Side-chain changes in a minibinder for an ascorbate-specific EIIA protein

The target was the EIIA component of an ascorbate-specific phosphotransferase system from Mycoplasmatota, or possibly one domain of it. Its site combined loops, a helical surface and adjoining strands, and the binder was a helical protein of 65 residues.

Target sequence: MSKLFNEEMLEFNSIKDWKECVNRGVELLVNKKYATKELADAIFKSTEQFGAYYVLEHGLALLHAAPGPYSLKNGASVMVLDDFVQFNNQEDKYAKVIITLCAVDSHSHLDILQEFAHYFTNEEFKKELYQAKNINEVKTLIQKFK

Starting binder sequence: MLSEKEKELLRKAVESEPEEVKKEFEKLLKMGEEPGDFTNVFVLLYKRAGKNPKIREALDEIKSQ

A model of the two together, with the target as the first chain:
């Protein structure tokens, strides 16, 4: 079973605002009791201090904050957006795929990061994922590149 | 949190990497210190681990703690 792509916390949507992206990504985790809503506050606070450090490359965000009481279980939610969203009004910080990482400590989530690297160093996976038009296409791609 | 032992383990593992990778590693390591959040360090290292068994071994050792 994928540690990164939990189908209960995977969606395709059309959110256009980066703060809504953060809130919704965290909400998926909260709804499944992986996190509390304070994870979003931690991400916003870190954004104020460090900018959108979690936008790793054009199109790809891995939202995260330091471990804290707001993380109850290791896991991730994943949103694929229908278009790119600019984060924090920063010129080079755009994402279409938003992964929200929930980690209970600094080491126990490394399996999720290993799976993340498997998928997101694959250029063909990223190309096809950015072109996906609905959740079923996303699910098909996840299985195709497993 | 990365201990000084863990940081040294990772520094040794990346010694054979290209200069641009080593520079990025040190930049990300420094950025993680204040918040105590080294997620971006591990993202870089897992991207390299497929081609660098010393990095994979270091990551496995850290993970086992």
């Amino acid at each position: 079973m994928s540690k990164l792509f939990n189908e209960e916390m995977l969606e395709f949507n059309s959110i256009k605002d980066w703060k809504e992206c953060v809130n919704r990504g965290v909400e998926l985790l909260v709804n499944k009791k992986y996190a509390t809503k304070e994870l979003a506050d931690a991400i916003f606070k870190s954004t104020e201090q460090f900018g959108a450090y979690y936008v790793l490359e054009h199109g790809l965000a891995l939202l995260h904050a330091a471990p804290g009481p707001y993380s109850l279980k290791n896991g991730a939610s994943v949103m694929v957006l229908d278009d790119f969203v600019q984060f924090n009004n920063q010129e080079d910080k755009y994402a279409k795929v938003i992964i929200t990482l929930c980690a209970v400590d600094s080491h126990s989530h490394l399996d999720i990061l290993q799976e993340f690297a498997h998928y997101f160093t694959n250029e063909e996976f990223k190309k096809e994922l950015y072109q996906a038009k609905n959740i079923n296409e996303v699910k098909t791609l996840i299985q195709k590149f497993k | 949190m990365l201990s000084e032992k863990e940081k040294e383990l990772l520094r040794k593992a990346v010694e054979s990497e290209p200069e641009e990778v080593k520079k990025e590693f040190e930049k990300l390591l420094k950025m993680g210190e204040e918040p105590g959040d080294f997620t971006n360090v591990f993202v870089l290292l897992y991207k390299r681990a497929g081609k660098n068994p010393k990095i994979r071994e270091a990551l496995d050792e850290i993970k086992s703690q």

All structures and outcomes here were model predictions, untested by experiment. Each round changed only the binder, starting from the best design so far, and was judged against that design.

Round 1. N40Y replaced a helix 3 asparagine that hydrogen-bonded to target H64 and the Y53 backbone, while R56Y replaced an arginine with no steady contact. With both in place, predicted binding stayed about level, and neither was kept. Y40 packed against target Y53, Y54, L56 and H64 and bonded to the L62 and H64 backbone, perhaps making up for the original bonds. Binder Y56 only grazed target Q114.

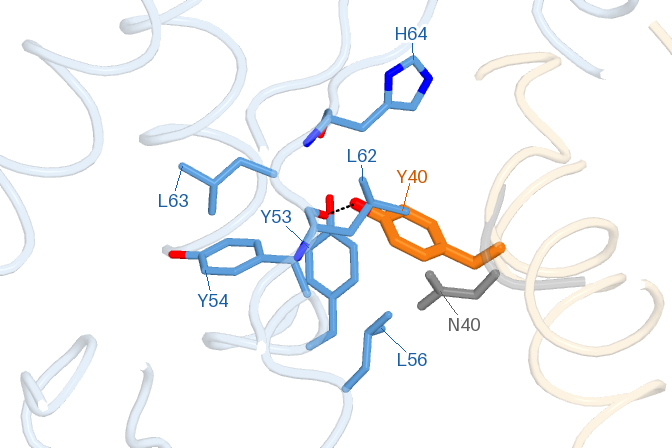
N40Y beside target Y53, Y54, L56, L62 and H64, with the old side chain gray, the new one orange and target residues blue. The close-ups each come from a single predicted structure, whose polar contacts are dashed; a bond that most other predictions lack is treated as absent in the text.

Round 2. E34M changed a helix 2 glutamate that brushed target F50, and R56H changed the idle helix 4 arginine. The variant's modelled grip loosened, and it was dropped. M34 packed on target F50 and binder H56 found no steady partner, so the contacts did not explain the decline.

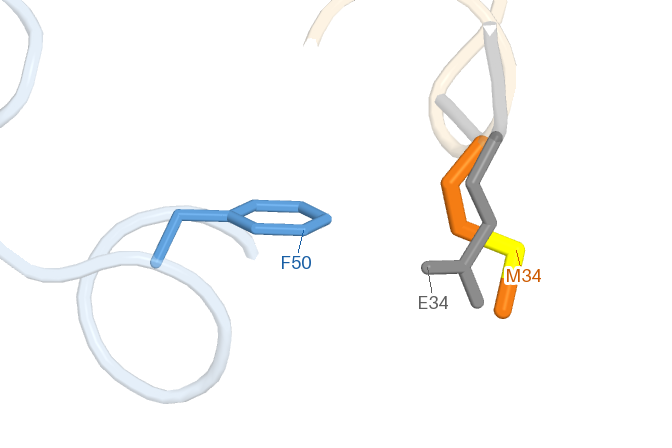
E34M beside target F50.

Round 3. Y46H replaced a helix 3 tyrosine lying on target L110, L113 and Q114. K63N removed a helix 4 lysine that touched target L110 and formed a salt bridge with D111. Predicted affinity decreased, and both were discarded. H46 added a bond to the target L110 backbone, but the salt bridge vanished and binder F42 left target L113. Lost charge pairing or the smaller, more polar ring could have been responsible.

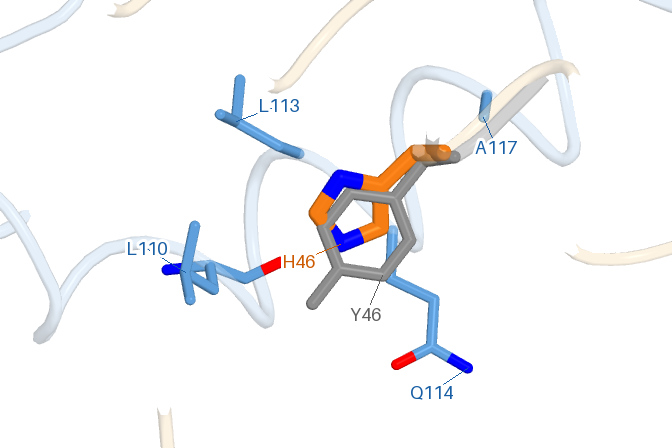
Y46H beside target L110, L113, Q114 and A117.

Round 4. E6D shortened a helix 1 glutamate bonded to target H107, and T39F enlarged a helix 3 threonine packed on target H64 and L113. The modelled interface bound far worse, and neither was kept. D6 no longer reached the target. F39 met target H64, L101 and H109, while binder D37 and N40 lost their bonds to the target backbone, suggesting that the ring displaced its neighbors.

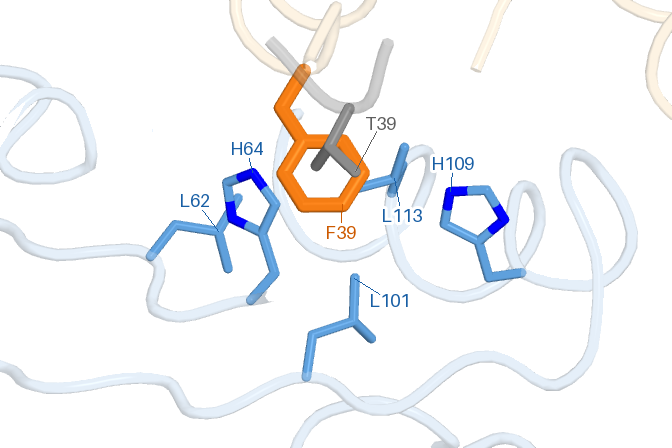
T39F beside target H64, L101, H109 and L113.

Round 5. D37W replaced a loop aspartate that bonded to target H64 and the A66 backbone and packed on A65 and A66. T39I replaced the threonine resting on target H64 and L113. Predicted binding fell sharply, and the pair was dropped. W37 lay against target F50 and Y53 instead, and I39 added target L101 and H109. The new packing apparently could not replace the aspartate's hydrogen bonds.

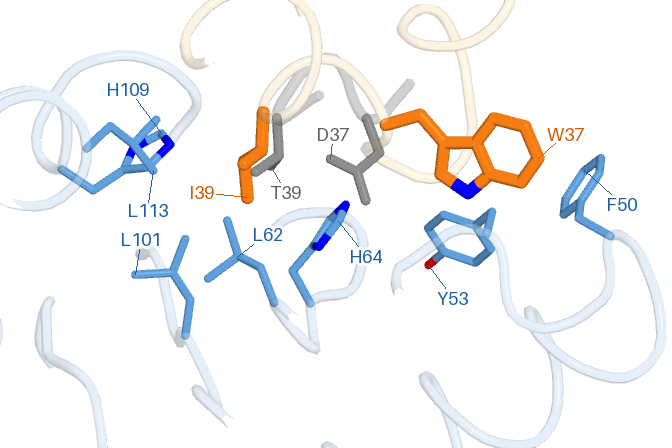
T39I and D37W beside target F50, Y53, H64, L101, H109 and L113.

Round 6. T39V exchanged the hydroxyl of that threonine for a methyl group, and V43I enlarged a helix 3 valine touching target F116. The computed grip loosened, and neither was kept. V39 gained target L101 and I43 gained target L62, but binder D37 and N40 lost their bonds to the target A66 and Y53 backbones. Extra nonpolar contact again seemed a poor trade for polar anchoring.

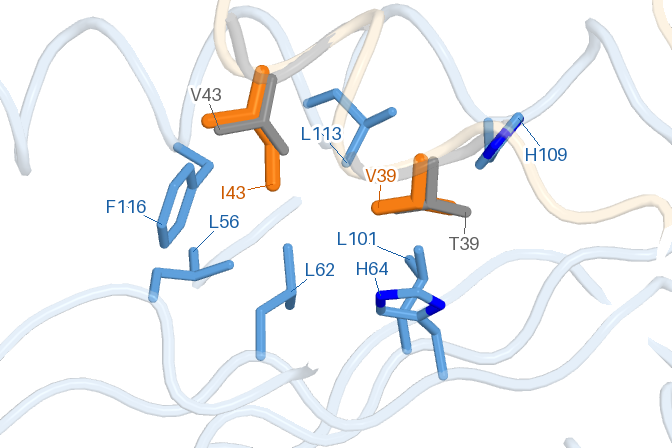
T39V and V43I beside target L62, H64, L101, L113 and F116.

Round 7. T39V was paired with Y46P, which removed the tyrosine covering target L110, L113 and Q114. Affinity was predicted to decrease greatly, and the variant was discarded. No reliable bound arrangement emerged. Because V39 had allowed one in round 6, the likelier cause was proline, which lacks the backbone hydrogen needed within a helix.

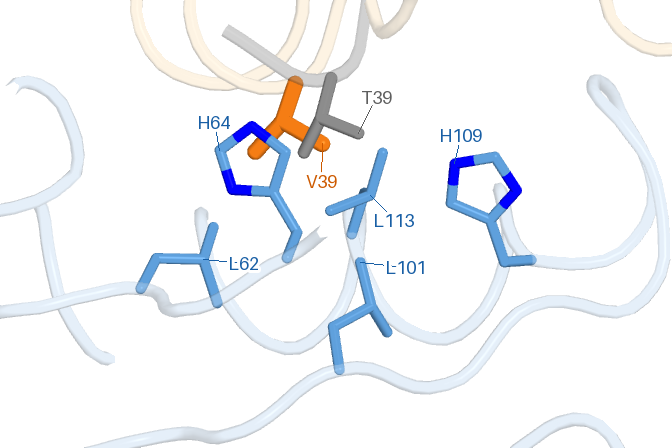
T39V beside target H64, L101 and L113.

Round 8. R56Q alone replaced the arginine that had no lasting partner. The modelled interface bound much as before, so the starting design remained in use. Q56 barely reached target Q114, consistent with a peripheral position.

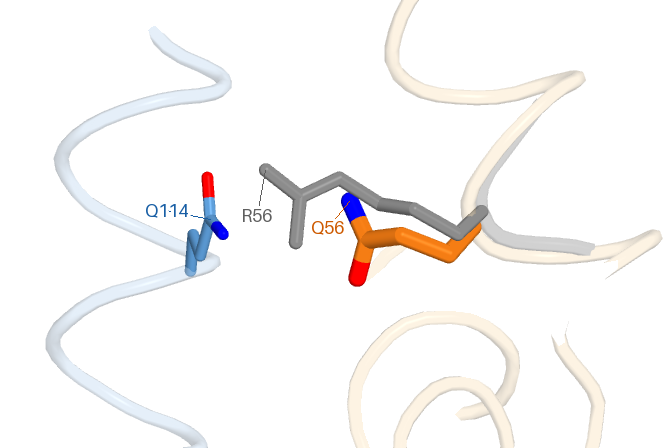
R56Q beside target Q114.

Round 9. L2I altered a loop leucine that skimmed target H107, and K63L removed the lysine touching target L110 and paired with D111. Predicted binding fell, and both were dropped. I2 made no steady contact, and binder L63 kept only the packing on target L110. As in round 3, losing the salt bridge may have mattered, although binder N40 also lost its bond to target H64.

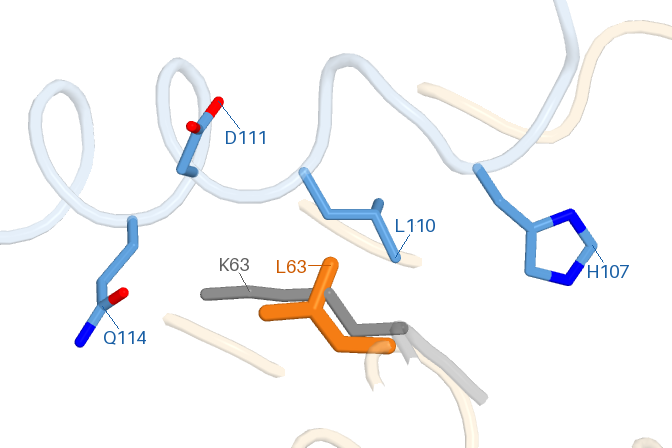
K63L beside target H107, L110, D111 and Q114.

Round 10. M1G removed the side chain of the first residue, whose backbone bonded to target S106. I62V trimmed a helix 4 isoleucine packed on target H107. The modelled grip tightened, and this became the best design so far. G1 kept the backbone bond, binder V62 lightly touched target H107 and L110, and binder E6 now packed on H107. Less bulk may have let E6 settle, but neither change was tried alone.

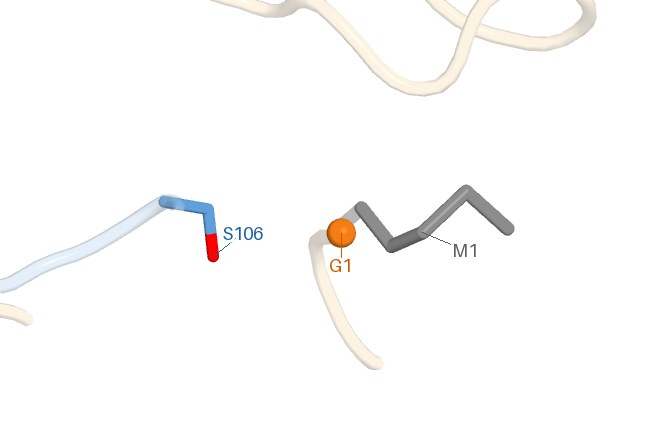
M1G beside target S106.

Round 11. G50I in helix 3 and R56Q in helix 4 replaced residues without steady target contacts. Predicted affinity increased, and both were carried forward. Binder I50 packed on target T121, while binder Q56 again grazed target Q114. Since R56Q alone had made little difference on the starting design, the isoleucine probably supplied the gain, by adding contact or steadying the helix.

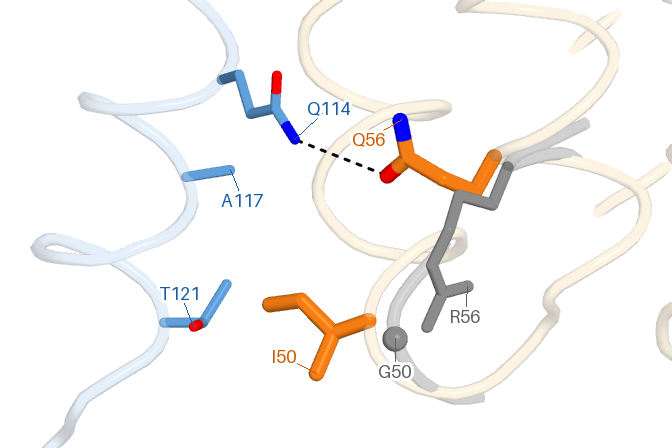
G50I and R56Q beside target Q114, A117 and T121.

Round 12. T39R alone put a long, charged side chain where threonine met target H64 and L113. The computed interface bound far worse, and the change was discarded. R39 made new bonds to target H109 and the A65 backbone, but binder D37 lost its bond to the target A66 backbone, and binder N40 its bond to target H64. Arginine probably disrupted the neighboring polar network.

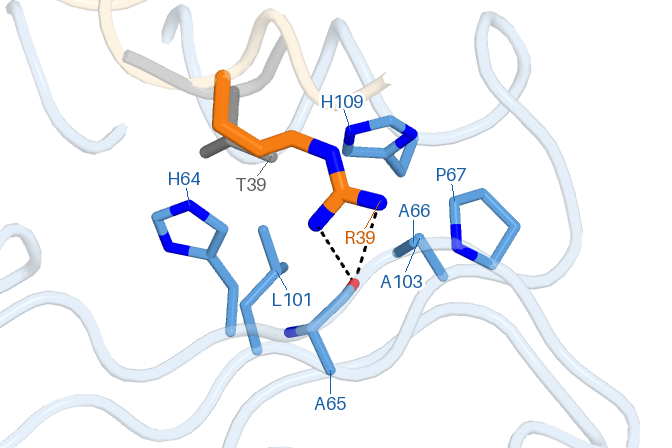
T39R beside target H64, A65, A66, L101 and H109.

Round 13. N40R replaced the asparagine bonded to target H64 and the Y53 backbone. K47H replaced a helix 3 lysine that touched target T121 and by now formed a salt bridge with E57. Predicted binding fell steeply, and neither was kept. R40 held the Y53 bond and packed on target L56 but lost H64, while H47 retained only target T121. Either lost polar link could have contributed.

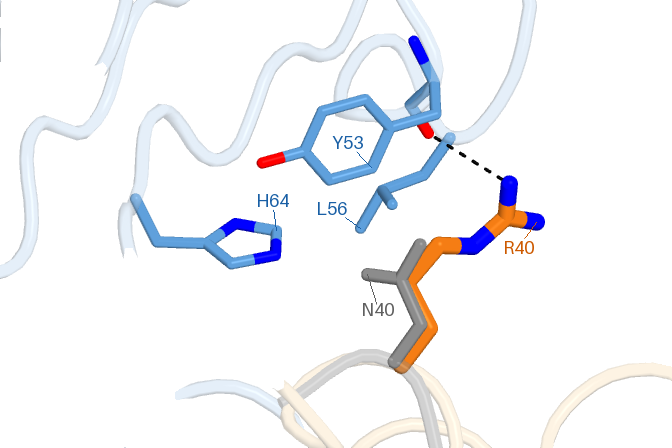
N40R beside target Y53, L56 and H64.

Round 14. D37I removed the aspartate bonded to target H64 and A66, and V62L enlarged the valine skimming target H107 and L110. The modelled grip loosened greatly, and both were dropped. I37 packed on target Y53, A65 and A66, and binder L62 still touched only lightly. Isoleucine's inability to form side-chain hydrogen bonds was a plausible cause.

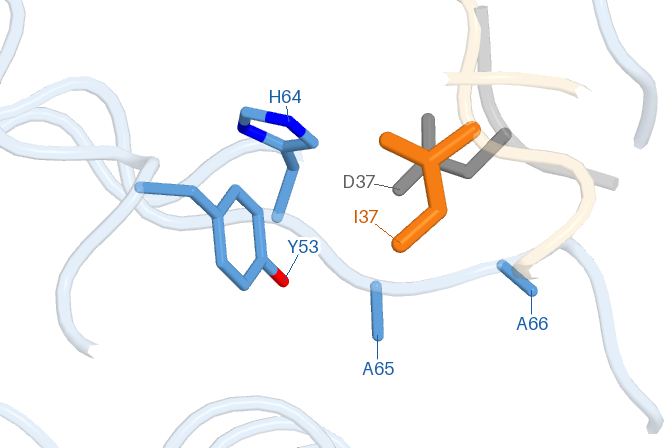
D37I beside target Y53, H64, A65 and A66.

Round 15. T39S and N40S shortened the adjacent residues that held target H64, L113 and Y53. Predicted affinity decreased sharply, and neither was kept. S39 bonded to target H109 but left L113, and S40 lost the asparagine's bonds. Polarity without the right shape and reach was apparently insufficient.

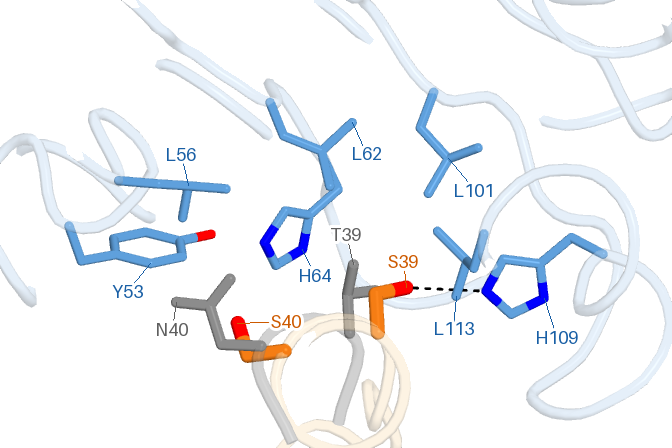
T39S and N40S beside target Y53, H64, H109 and L113.

Round 16. D37E lengthened the aspartate bound to target H64, A65 and A66, and F42R replaced a helix 3 phenylalanine lying on target L110 and L113. The modelled interface bound much worse, and the pair was discarded. E37 touched only target P67, despite its unchanged charge. R42 kept both leucine contacts and bonded to the target S106 backbone. Excess length at 37, or a charge beside the leucines, may have been costly.

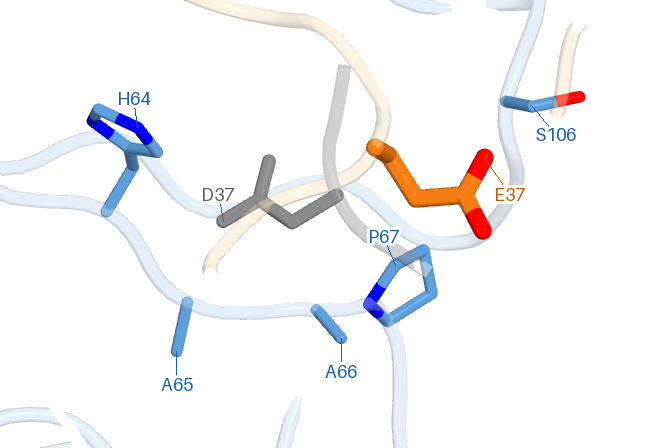
D37E beside target H64, A65, A66 and P67.

Round 17. P35M replaced a helix 2 proline packed on target F50. With it in place, predicted binding rose, and the change was kept. M35 spanned target F50 and Y53, binder E34 settled on F50, and binder D37 added a bond to the target A65 backbone. The flexible, nonpolar methionine probably fitted the aromatic pair while letting the neighboring loop seat more closely.

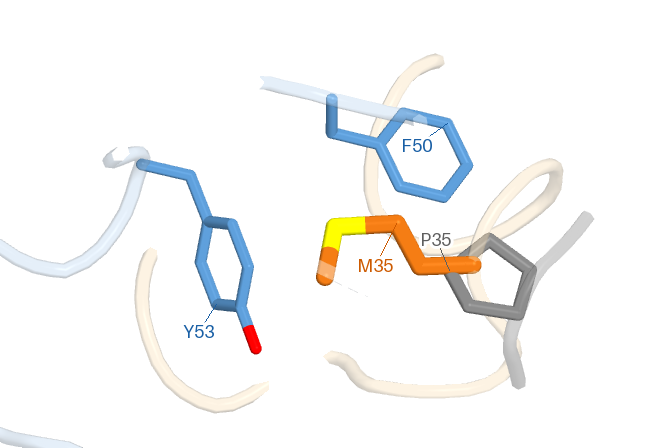
P35M beside target F50 and Y53.

The best design overall carried M1G, P35M, G50I, R56Q and I62V. It was predicted to bind far better than the start, with a confidently modelled interface.

Final binder sequence: GLSEKEKELLRKAVESEPEEVKKEFEKLLKMGEEMGDFTNVFVLLYKRAIKNPKIQEALDEVKSQ

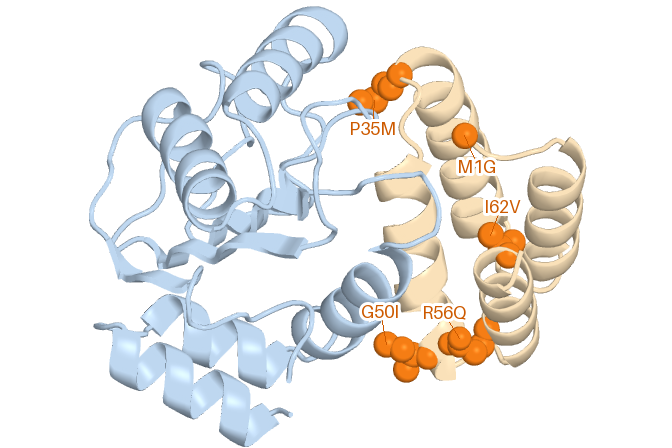
The final complex, with the target pale blue, the binder pale orange and side chains that differ from the start as orange spheres.

The predictions favored a precisely sized polar center around target H64: aspartate at binder position 37, threonine at 39 and asparagine at 40, although tyrosine at 40 appeared tolerated. Beside it, they favored binder F42 and Y46 over target L110 and L113, and binder V43 against target F116. At the edges, the preferred design kept binder E6 on target H107, and binder K47 and K63 paired with target E57 and D111, though none of these was varied alone.

Predicted gains came with nonpolar side chains at the rim, namely binder M35 on target F50 and Y53 and probably binder I50 on target T121, and with smaller residues at binder positions 1 and 62 together. The models argued against proline within helix 3, against giving up the salt bridges, and against replacing binder D37 or T39, even when the substitute made new contacts.